A nanobody against a bacterial PIN-family toxin

The binder covered a largely helical surface of a putative PIN-family toxin from a bacterial toxin-antitoxin system, where aromatic and aliphatic side chains lay among charged ones. All structures and outcomes described here were computed predictions for the interface, and none was measured.

The target sequence: MKIVLDSNIIIAAFSTRGMCSAVFELSVEKYEVLISTQILGEVTKNLEKKFKMPDRNIRQIVDYLKEFCILSEYTRIPESVSRDKDDDGIISLAYHNAAKFIVTGDKDLLMIKKYKAVQIVTPREFWETAKKDKSL

The starting nanobody: EVQLVESGGGLVQAGGSLRLSCAASGFVVFLEEMTWYRQAPGKEREWVAAIQFGSDPQYADSVKGRFTISRDNSKNTVYLQMNSLKPEDTAVYYCNVDKPGPDGSSVDYWGQGTQVTVSS

Folding the sequences together gives this model.
């Protein structure tokens, strides 16, 4: 199963301990995590500027993401479904590559709920769904 | 399901070397602090070494310069390379992770341990 983790989920996974780190771990072990150059750029920028993370640590994160996630291309969707053009890019990545879920905390994305077969969910909703999949 | 499986222990003469492995499943070793502990008969469990993303590896004073902790992300495995072994290093060696659950609570997970015996 293919999924997209929003940049903020990845940033939170490496900058805090909690739900996003658990979701990231589950995702890379159990699913195919799709990323784009846009997502990598946002992760790098925010870790450097907001979290003041040392460059060597950011490089280790980027190297890990490139090795254990799937760097994917996409064509932009024709509709403008979100107020933020970056949000349309994430939807386009997920739709073009037949991802089942976009995992995000972004309220603008979450208000959409669904774009065709792509479901847009919170980290907690995704965690609960994945825990019930295959019933432990 | 979190699992930790240690291997690589055995009998070795003083001055020799061993490499322990801790194969992990149910979580990602790169994201977590991974720790080696040891326990000799009749003694308390002793912290040995730790590896965590973003920090240099840490070692107990008794093993600095002789032991090296490392990880292989492709195998989701942590190693303890033990050189210049002494009889005092004789113990059961345990791998440990203390990871947060989704609610933020901390949970300790332990392997079953691997015996290291250093003969004089």
């Amino acid at each position: 199963m293919k999924i997209v983790l929003d940049s903020n989920i990845i940033i939170a996974a490496f900058s805090t301990r909690g739900m996003c780190s658990a979701v990231f771990e589950l995702s890379v072990e159990k699913y195919e995590v799709l990323i784009s150059t846009q997502i990598l750029g946002e992760v790098t920028k925010n870790l450097e500027k907001k979290f003041k993370m040392p460059d060597r640590n950011i490089r280790q994160i980027v190297d890990y993401l490139k090795e254990f996630c799937i760097l994917s291309e996409y064509t932009r969707i024709p509709e403008s479904v979100s107020r933020d053009k970056d949000d349309d890019g994430i939807i386009s990545l997920a739709y073009h590559n037949a991802a089942k879920f976009i995992v995000t905390g972004d309220k603008d994305l979450l208000m959409i709920k669904k774009y065709k077969a792509v479901q847009i969910v919170t980290p907690r909703e995704f965690w609960e769904t994945a825990k019930k999949d295959k019933s432990l | 399901e979190v699992q930790l499986v240690e291997s690589g222990g055995g009998l070795v003469q003083a001055g020799g070397s061993l490499r322990l492995s801790c194969a992990a499943s149910g979580f990602v070793v790169f994201l977590e602090e991974m720790t080696w502990y040891r326990q000799a008969p009749g003694k308390e469990r002793e912290w040995v070494a730790a590896i965590q993303f973003g920090s240099d590896p840490q070692y107990a004073d008794s093993v600095k310069g002789r032991f090296t902790i490392s990880r292989d992300n492709s195998k989701n495995t942590v190693y303890l390379q033990m050189n210049s072994l002494k009889p005092e290093d004789t113990a059961v060696y345990y791998c440990n992770v203390d990871k947060p659950g989704p609610d933020g609570s901390s949970v300790d997970y332990w392997g079953q341990g691997t015996q290291v015996t250093v003969s004089s």

Residues are numbered sequentially along each chain, not by an antibody scheme. Each step made one or more swaps in the template, the best binder up to that point.

The first step changed phenylalanine 30 to aspartate and proline 100 to arginine, and predicted binding fell sharply, with no reliable pose. In CDR1, Phe30 had rested against the target's Phe14, Gln60 and Tyr64, while Pro100 in CDR3 had met its Arg17. A carboxylate among aromatic rings and an arginine beside an arginine were both plausible liabilities.

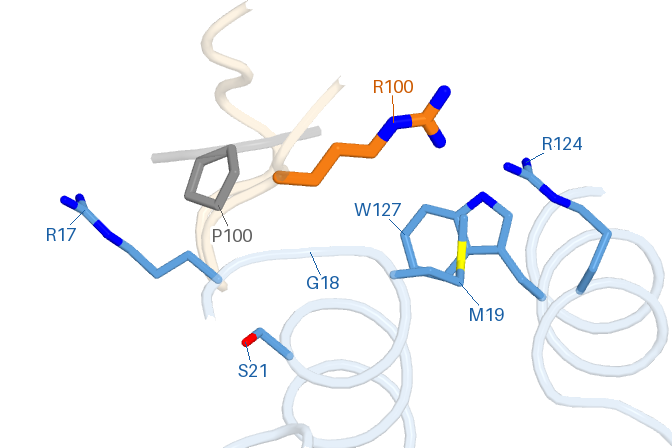
Proline 100 to arginine near the target's Arg17, Gly18 and Met19, with the old side chain gray, the new one orange and target residues blue. The close-ups each come from a single predicted structure, whose polar contacts are dashed; the text goes by what most predictions agree on, which may be fewer bonds.

With leucine 31 to glycine and proline 100 to threonine, the modelled interface deteriorated badly and the binder could not be placed with confidence. Leu31 had lain against the target's Phe14, Phe24 and Glu25. Glycine probably left that hydrophobic patch uncovered, although the threonine may have contributed.

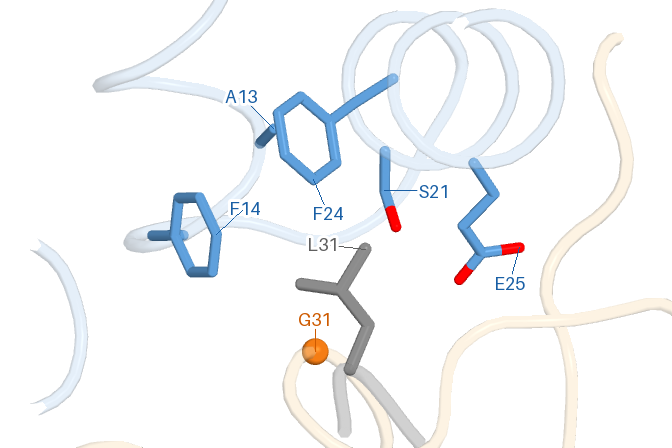
Leucine 31 to glycine beside the target's Phe14, Phe24 and Glu25.

Next came valine 28 to threonine, proline 100 to glycine and serine 105 to glycine. This variant was predicted to bind better and became the template. Thr28 kept valine's contacts with the target's Glu25 and Tyr64 and added a backbone hydrogen bond to Glu25. Gly100 only grazed the target's Arg17, but the binder's Asp98 now formed a salt bridge with it, perhaps helped by a more flexible loop. Position 105 had no lasting contact either way, and no swap could be credited alone.

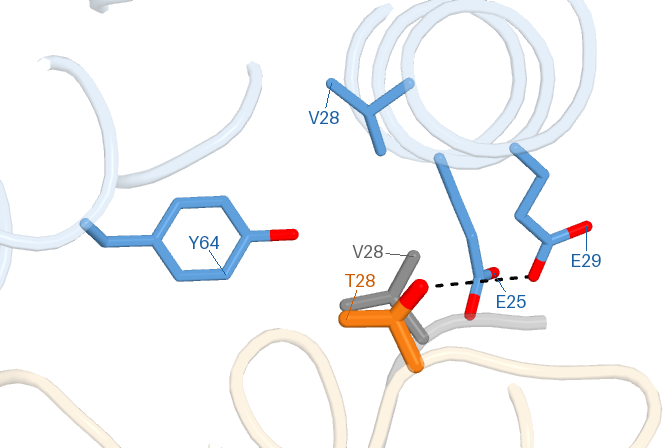
Valine 28 to threonine near the target's Glu25 and Tyr64.

Proline 102 to tryptophan weakened the modelled interaction. This CDR3 proline had nestled against the target's Met19, Ala22 and Trp127, with a backbone-to-backbone hydrogen bond to Met19. Tryptophan reached further, to Val23, Pro123 and Arg124, but lost Ala22 and the bond, suggesting that a close fit mattered more than reach.

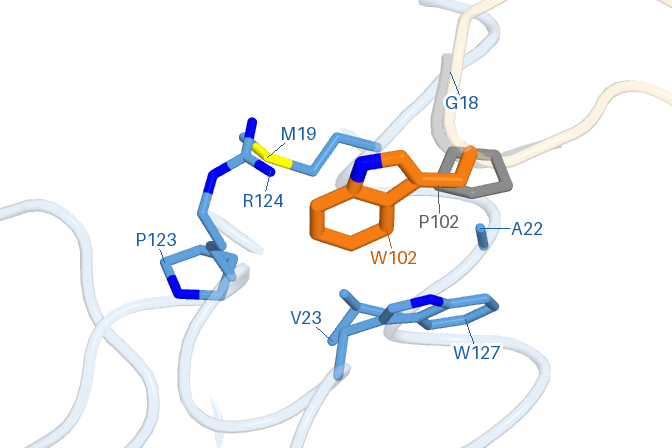
Proline 102 to tryptophan among the target's Met19, Ala22, Arg124 and Trp127.

Changing phenylalanine 53 to tyrosine in CDR2 left predicted binding essentially unchanged, so the template stayed. Both rings touched the target's Phe14 and Ile61. Tyrosine added a hydrogen bond to the Phe14 backbone, which may only have repaid the cost of taking its hydroxyl out of water.

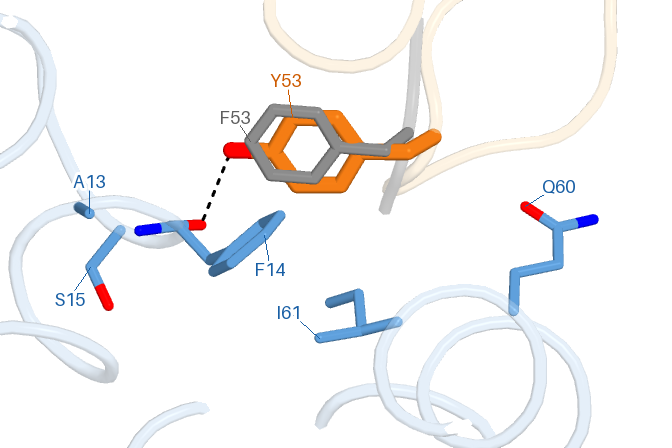
Phenylalanine 53 to tyrosine beside the target's Phe14 and Ile61.

Phenylalanine 27 to asparagine, paired with proline 102 to histidine, greatly reduced predicted binding and gave no dependable pose. Phe27 had only brushed the target's Glu25 and Glu29, so losing the well-seated proline seemed the likelier cause, though Phe27 might have supported CDR1.

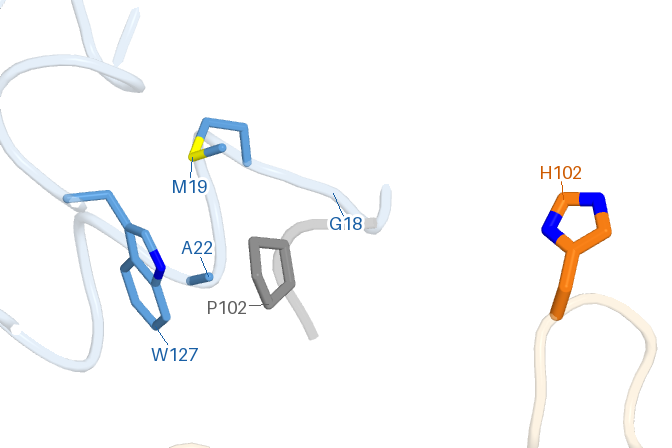
Proline 102 to histidine, overlaid on the template's pose near the target's Met19, Ala22 and Trp127.

Proline 102 to methionine, alone, was predicted to bind far worse, leaving the binder's placement uncertain. Hydrophobicity was evidently not enough at the target's Met19 and Trp127. Proline's ring restricts the backbone and probably held the loop in shape for its hydrogen bond.

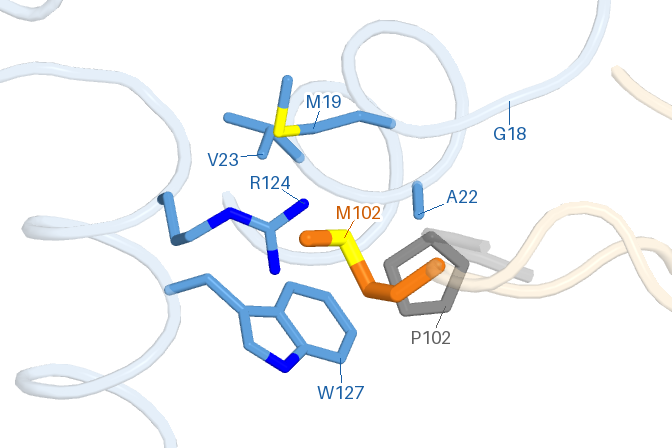
Proline 102 to methionine near the target's Met19, Ala22 and Trp127.

With leucine 31 to methionine, the modelled interface improved, and the swap was carried forward. Methionine met the same target residues, Phe14, Phe24 and Glu25, while the binder's Glu32 moved against Glu25 and its Lys99 lost a salt bridge there. These contacts did not explain the gain, but an unbranched, flexible chain may have fitted the aromatic rings better.

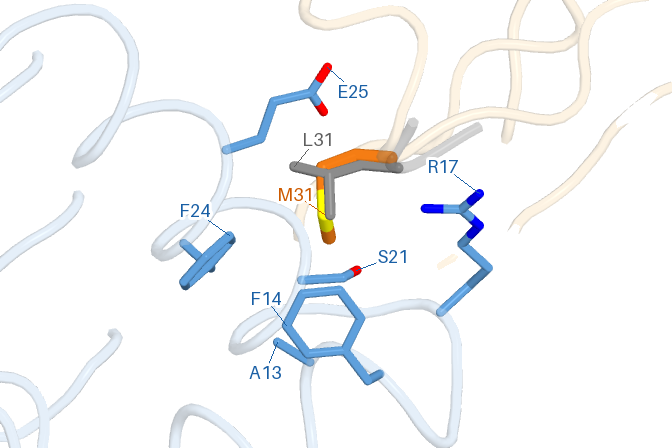
Leucine 31 to methionine against the target's Phe14, Phe24 and Glu25.

The following step combined glutamate 32 to asparagine with glycine 101 to leucine. The modelled interaction got stronger, and both entered the template. Glu32 had formed a salt bridge with the target's Arg17 but sat close to the like charge of its Glu25. Neutral Asn32 gave up the bridge and hydrogen-bonded to Glu25, while the binder's Ser106 gained a bond to Arg17. Leu101 only skimmed the target's Gly18, so relief of repulsion was the likelier explanation, though it was not tested separately.

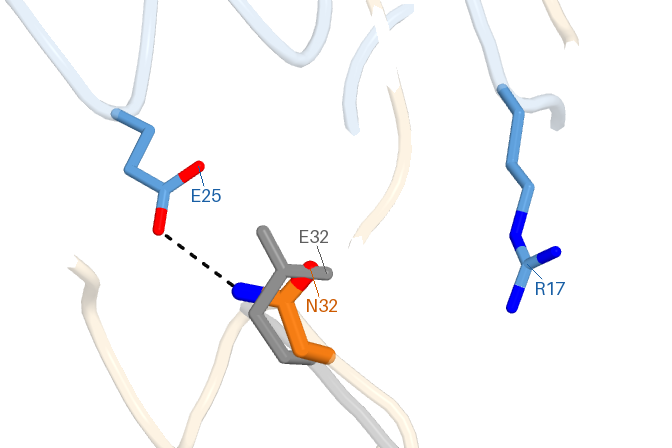
Glutamate 32 to asparagine near the target's Arg17 and Glu25.

Phenylalanine 30 to leucine, methionine 31 to tryptophan and aspartate 98 to serine together reduced predicted binding severely. No credible pose emerged. The swaps removed a ring from beside the target's Phe14 and Tyr64, put a bulky one where methionine had fitted, and took away the charge paired with its Arg17. Any of these could have been responsible.

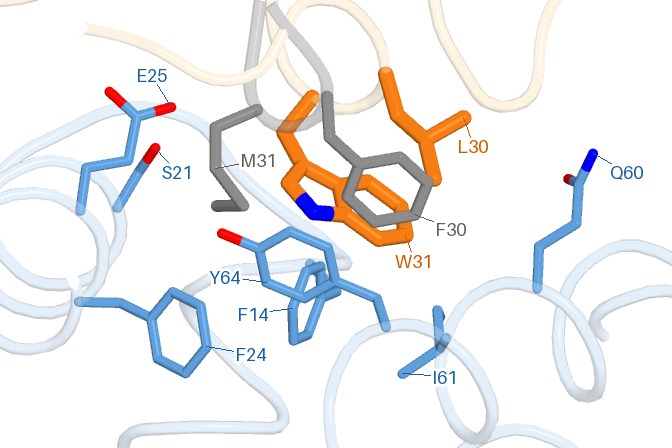
Methionine 31 to tryptophan and phenylalanine 30 to leucine by the target's Phe14, Phe24 and Tyr64.

After aspartate 98 to valine and proline 102 to glycine, the binder was predicted to bind much worse and found no convincing position. Valine could not reproduce aspartate's salt bridge to the target's Arg17, and glycine lacked the ring that had lain against its Met19. CDR3 had probably lost two anchors at once.

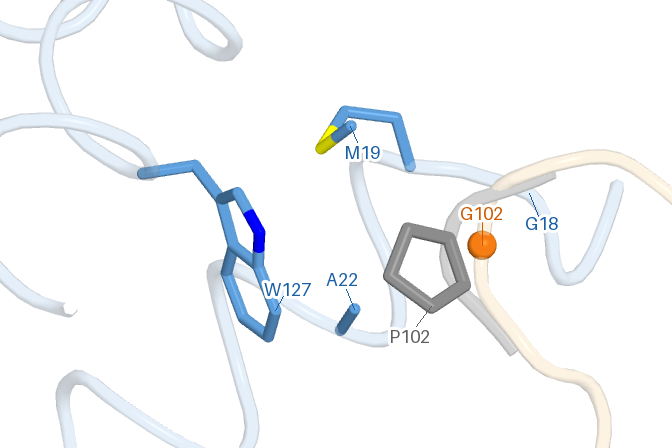
Proline 102 to glycine near the target's Met19, Ala22 and Trp127.

Phenylalanine 27 to arginine with serine 106 to lysine made the modelled interaction far weaker, and the pose became unreliable. Ser106 had hydrogen-bonded to the target's Arg17, which lysine would tend to repel. Phe27 had made little contact, so its share of the loss was unclear.

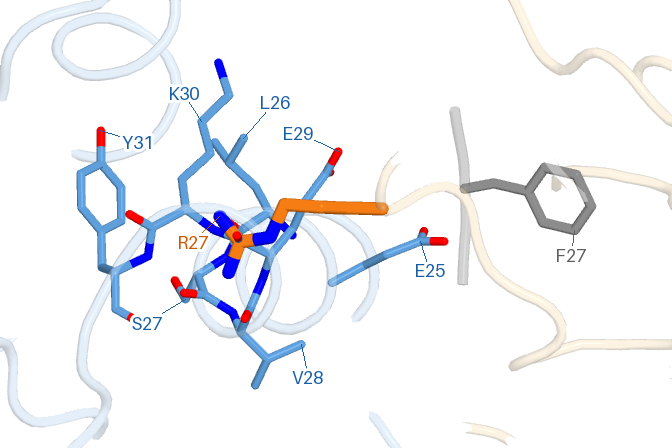
Phenylalanine 27 to arginine, overlaid on the template's pose near the target's Glu25 and Glu29.

When glycine 100 to glutamate was combined with glycine 105 to aspartate, the modelled interface deteriorated markedly. Acids might seem suited to the target's Arg17, but Glu100 hardly reached it and Asp105 found no steady partner. Meanwhile the binder lost the Asp98 salt bridge and the Pro102 backbone bond, suggesting a disturbed CDR3.

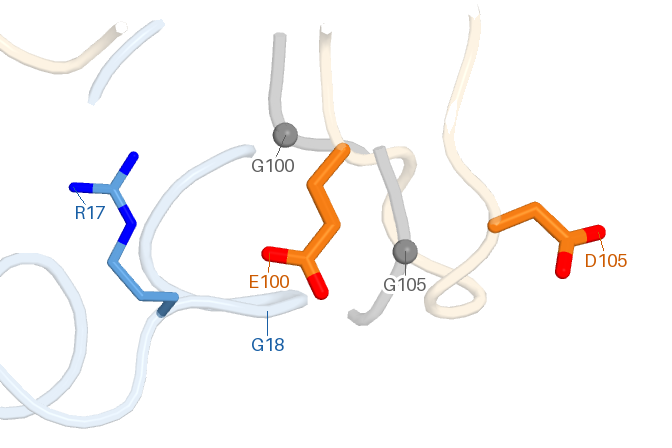
Glycine 100 to glutamate and glycine 105 to aspartate near the target's Arg17 and Gly18.

Methionine 31 to leucine with proline 102 to tryptophan was predicted to bind far worse. Leucine lacked the contact that methionine had by then made with the target's Ala13. Tryptophan kept the backbone bond to the target's Met19 this time but again missed Ala22, so that bond alone did not seem to account for proline's advantage.

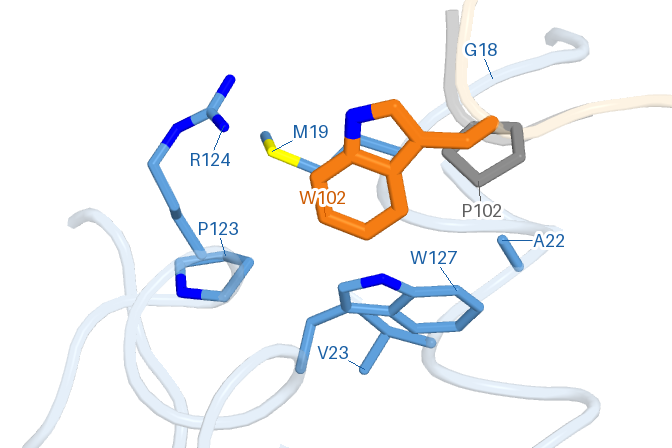
Proline 102 to tryptophan beside the target's Met19, Val23, Arg124 and Trp127.

Glycine 54 to asparagine made no real difference to predicted binding and was not kept. Both residues hydrogen-bonded to the target's Asn57 through the backbone, and the added side chain found no partner.

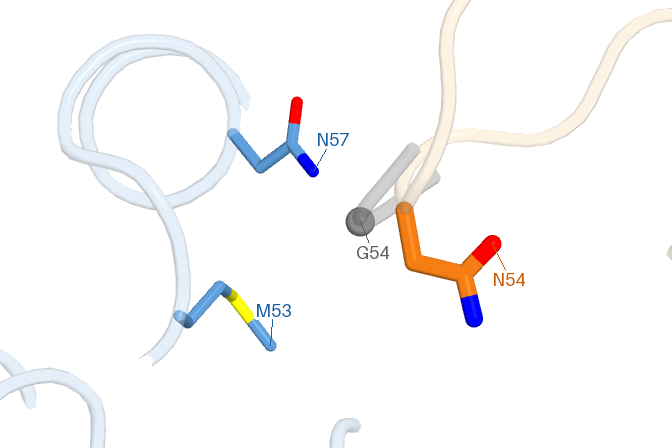
Glycine 54 to asparagine near the target's Met53 and Asn57.

Phenylalanine 53 to valine and glutamine 58 to lysine improved predicted binding, giving a new template. Valine kept the contacts with the target's Phe14 and Ile61, so a ring was apparently unnecessary there. Neither residue at 58 touched the target steadily, and the contacts left the gain unexplained.

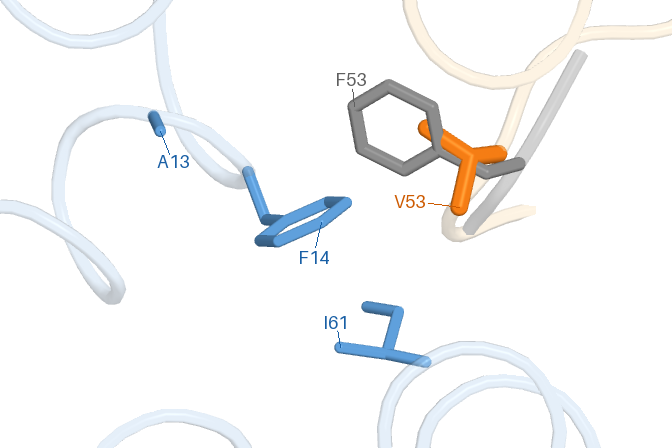
Phenylalanine 53 to valine beside the target's Phe14 and Ile61.

With glycine 54 to leucine and serine 106 to threonine, the modelled interaction got weaker. Leucine made only glancing contacts around the target's Met53 and Asn57, and the binder's Val53 came away from the target's Phe14. Threonine lost serine's hydrogen bond to the target's Arg17. New hydrogen bonds elsewhere apparently did not compensate.

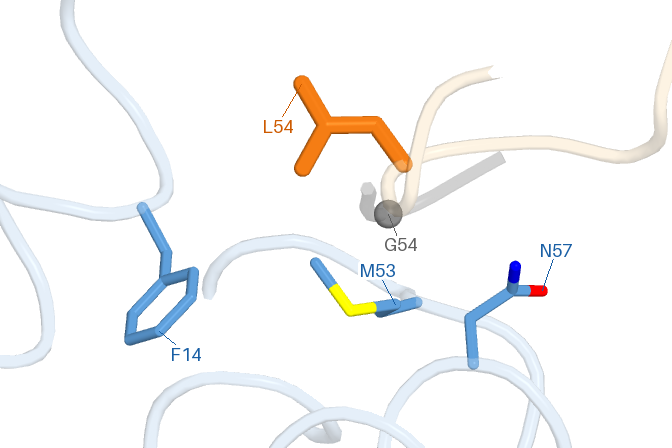
Glycine 54 to leucine near the target's Phe14, Met53 and Asn57.

Glycine 54 to tryptophan together with proline 102 to tryptophan reduced predicted binding steeply. Trp54 hardly engaged the target, and Trp102 once more missed its Ala22. The binder also lost the Val53 contact with the target's Phe14 and the Ser106 bond to its Arg17, as if the added bulk had shifted both loops.

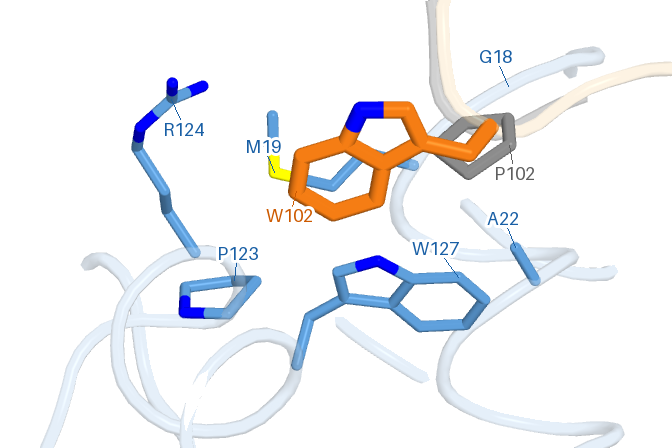
Proline 102 to tryptophan near the target's Met19, Arg124 and Trp127.

The best design overall was therefore the template carrying Thr28, Met31, Asn32, Val53, Lys58, Gly100, Leu101 and Gly105. It was predicted to bind far better than the starting nanobody, with a confidently modelled interface.

Its sequence: EVQLVESGGGLVQAGGSLRLSCAASGFTVFMNEMTWYRQAPGKEREWVAAIQVGSDPKYADSVKGRFTISRDNSKNTVYLQMNSLKPEDTAVYYCNVDKGLPDGGSVDYWGQGTQVTVSS

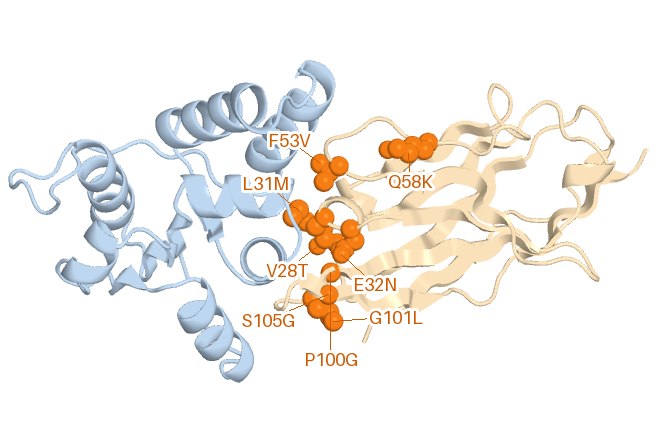
The final complex, with the target pale blue, the binder pale orange and side chains that differ from the start as orange spheres.

The predictions favored hydrophobic cover around the target's Phe14, supplied by the binder's Phe30, a flexible methionine at 31 and a nonpolar residue at 53, where valine sufficed. Facing the target's Glu25, they favored neutral polar residues, Thr28 and Asn32. The target's Arg17 was best served by the binder's Asp98 and a small hydroxyl at 106, and its Met19, Ala22 and Trp127 by proline at 102. At the edges, the binder's Asp56 paired with the target's Arg56, and framework Asn73 lay against the target's Tyr64 and Phe68, though neither binder position was varied.

The clearest thing to avoid was replacing Pro102. On the weaker evidence of combined swaps, the predictions also disfavored losing Phe27, Phe30 or Asp98, glycine or tryptophan at 31, large hydrophobic residues at 54, acids at 100 and 105, and positive charge near the target's Arg17.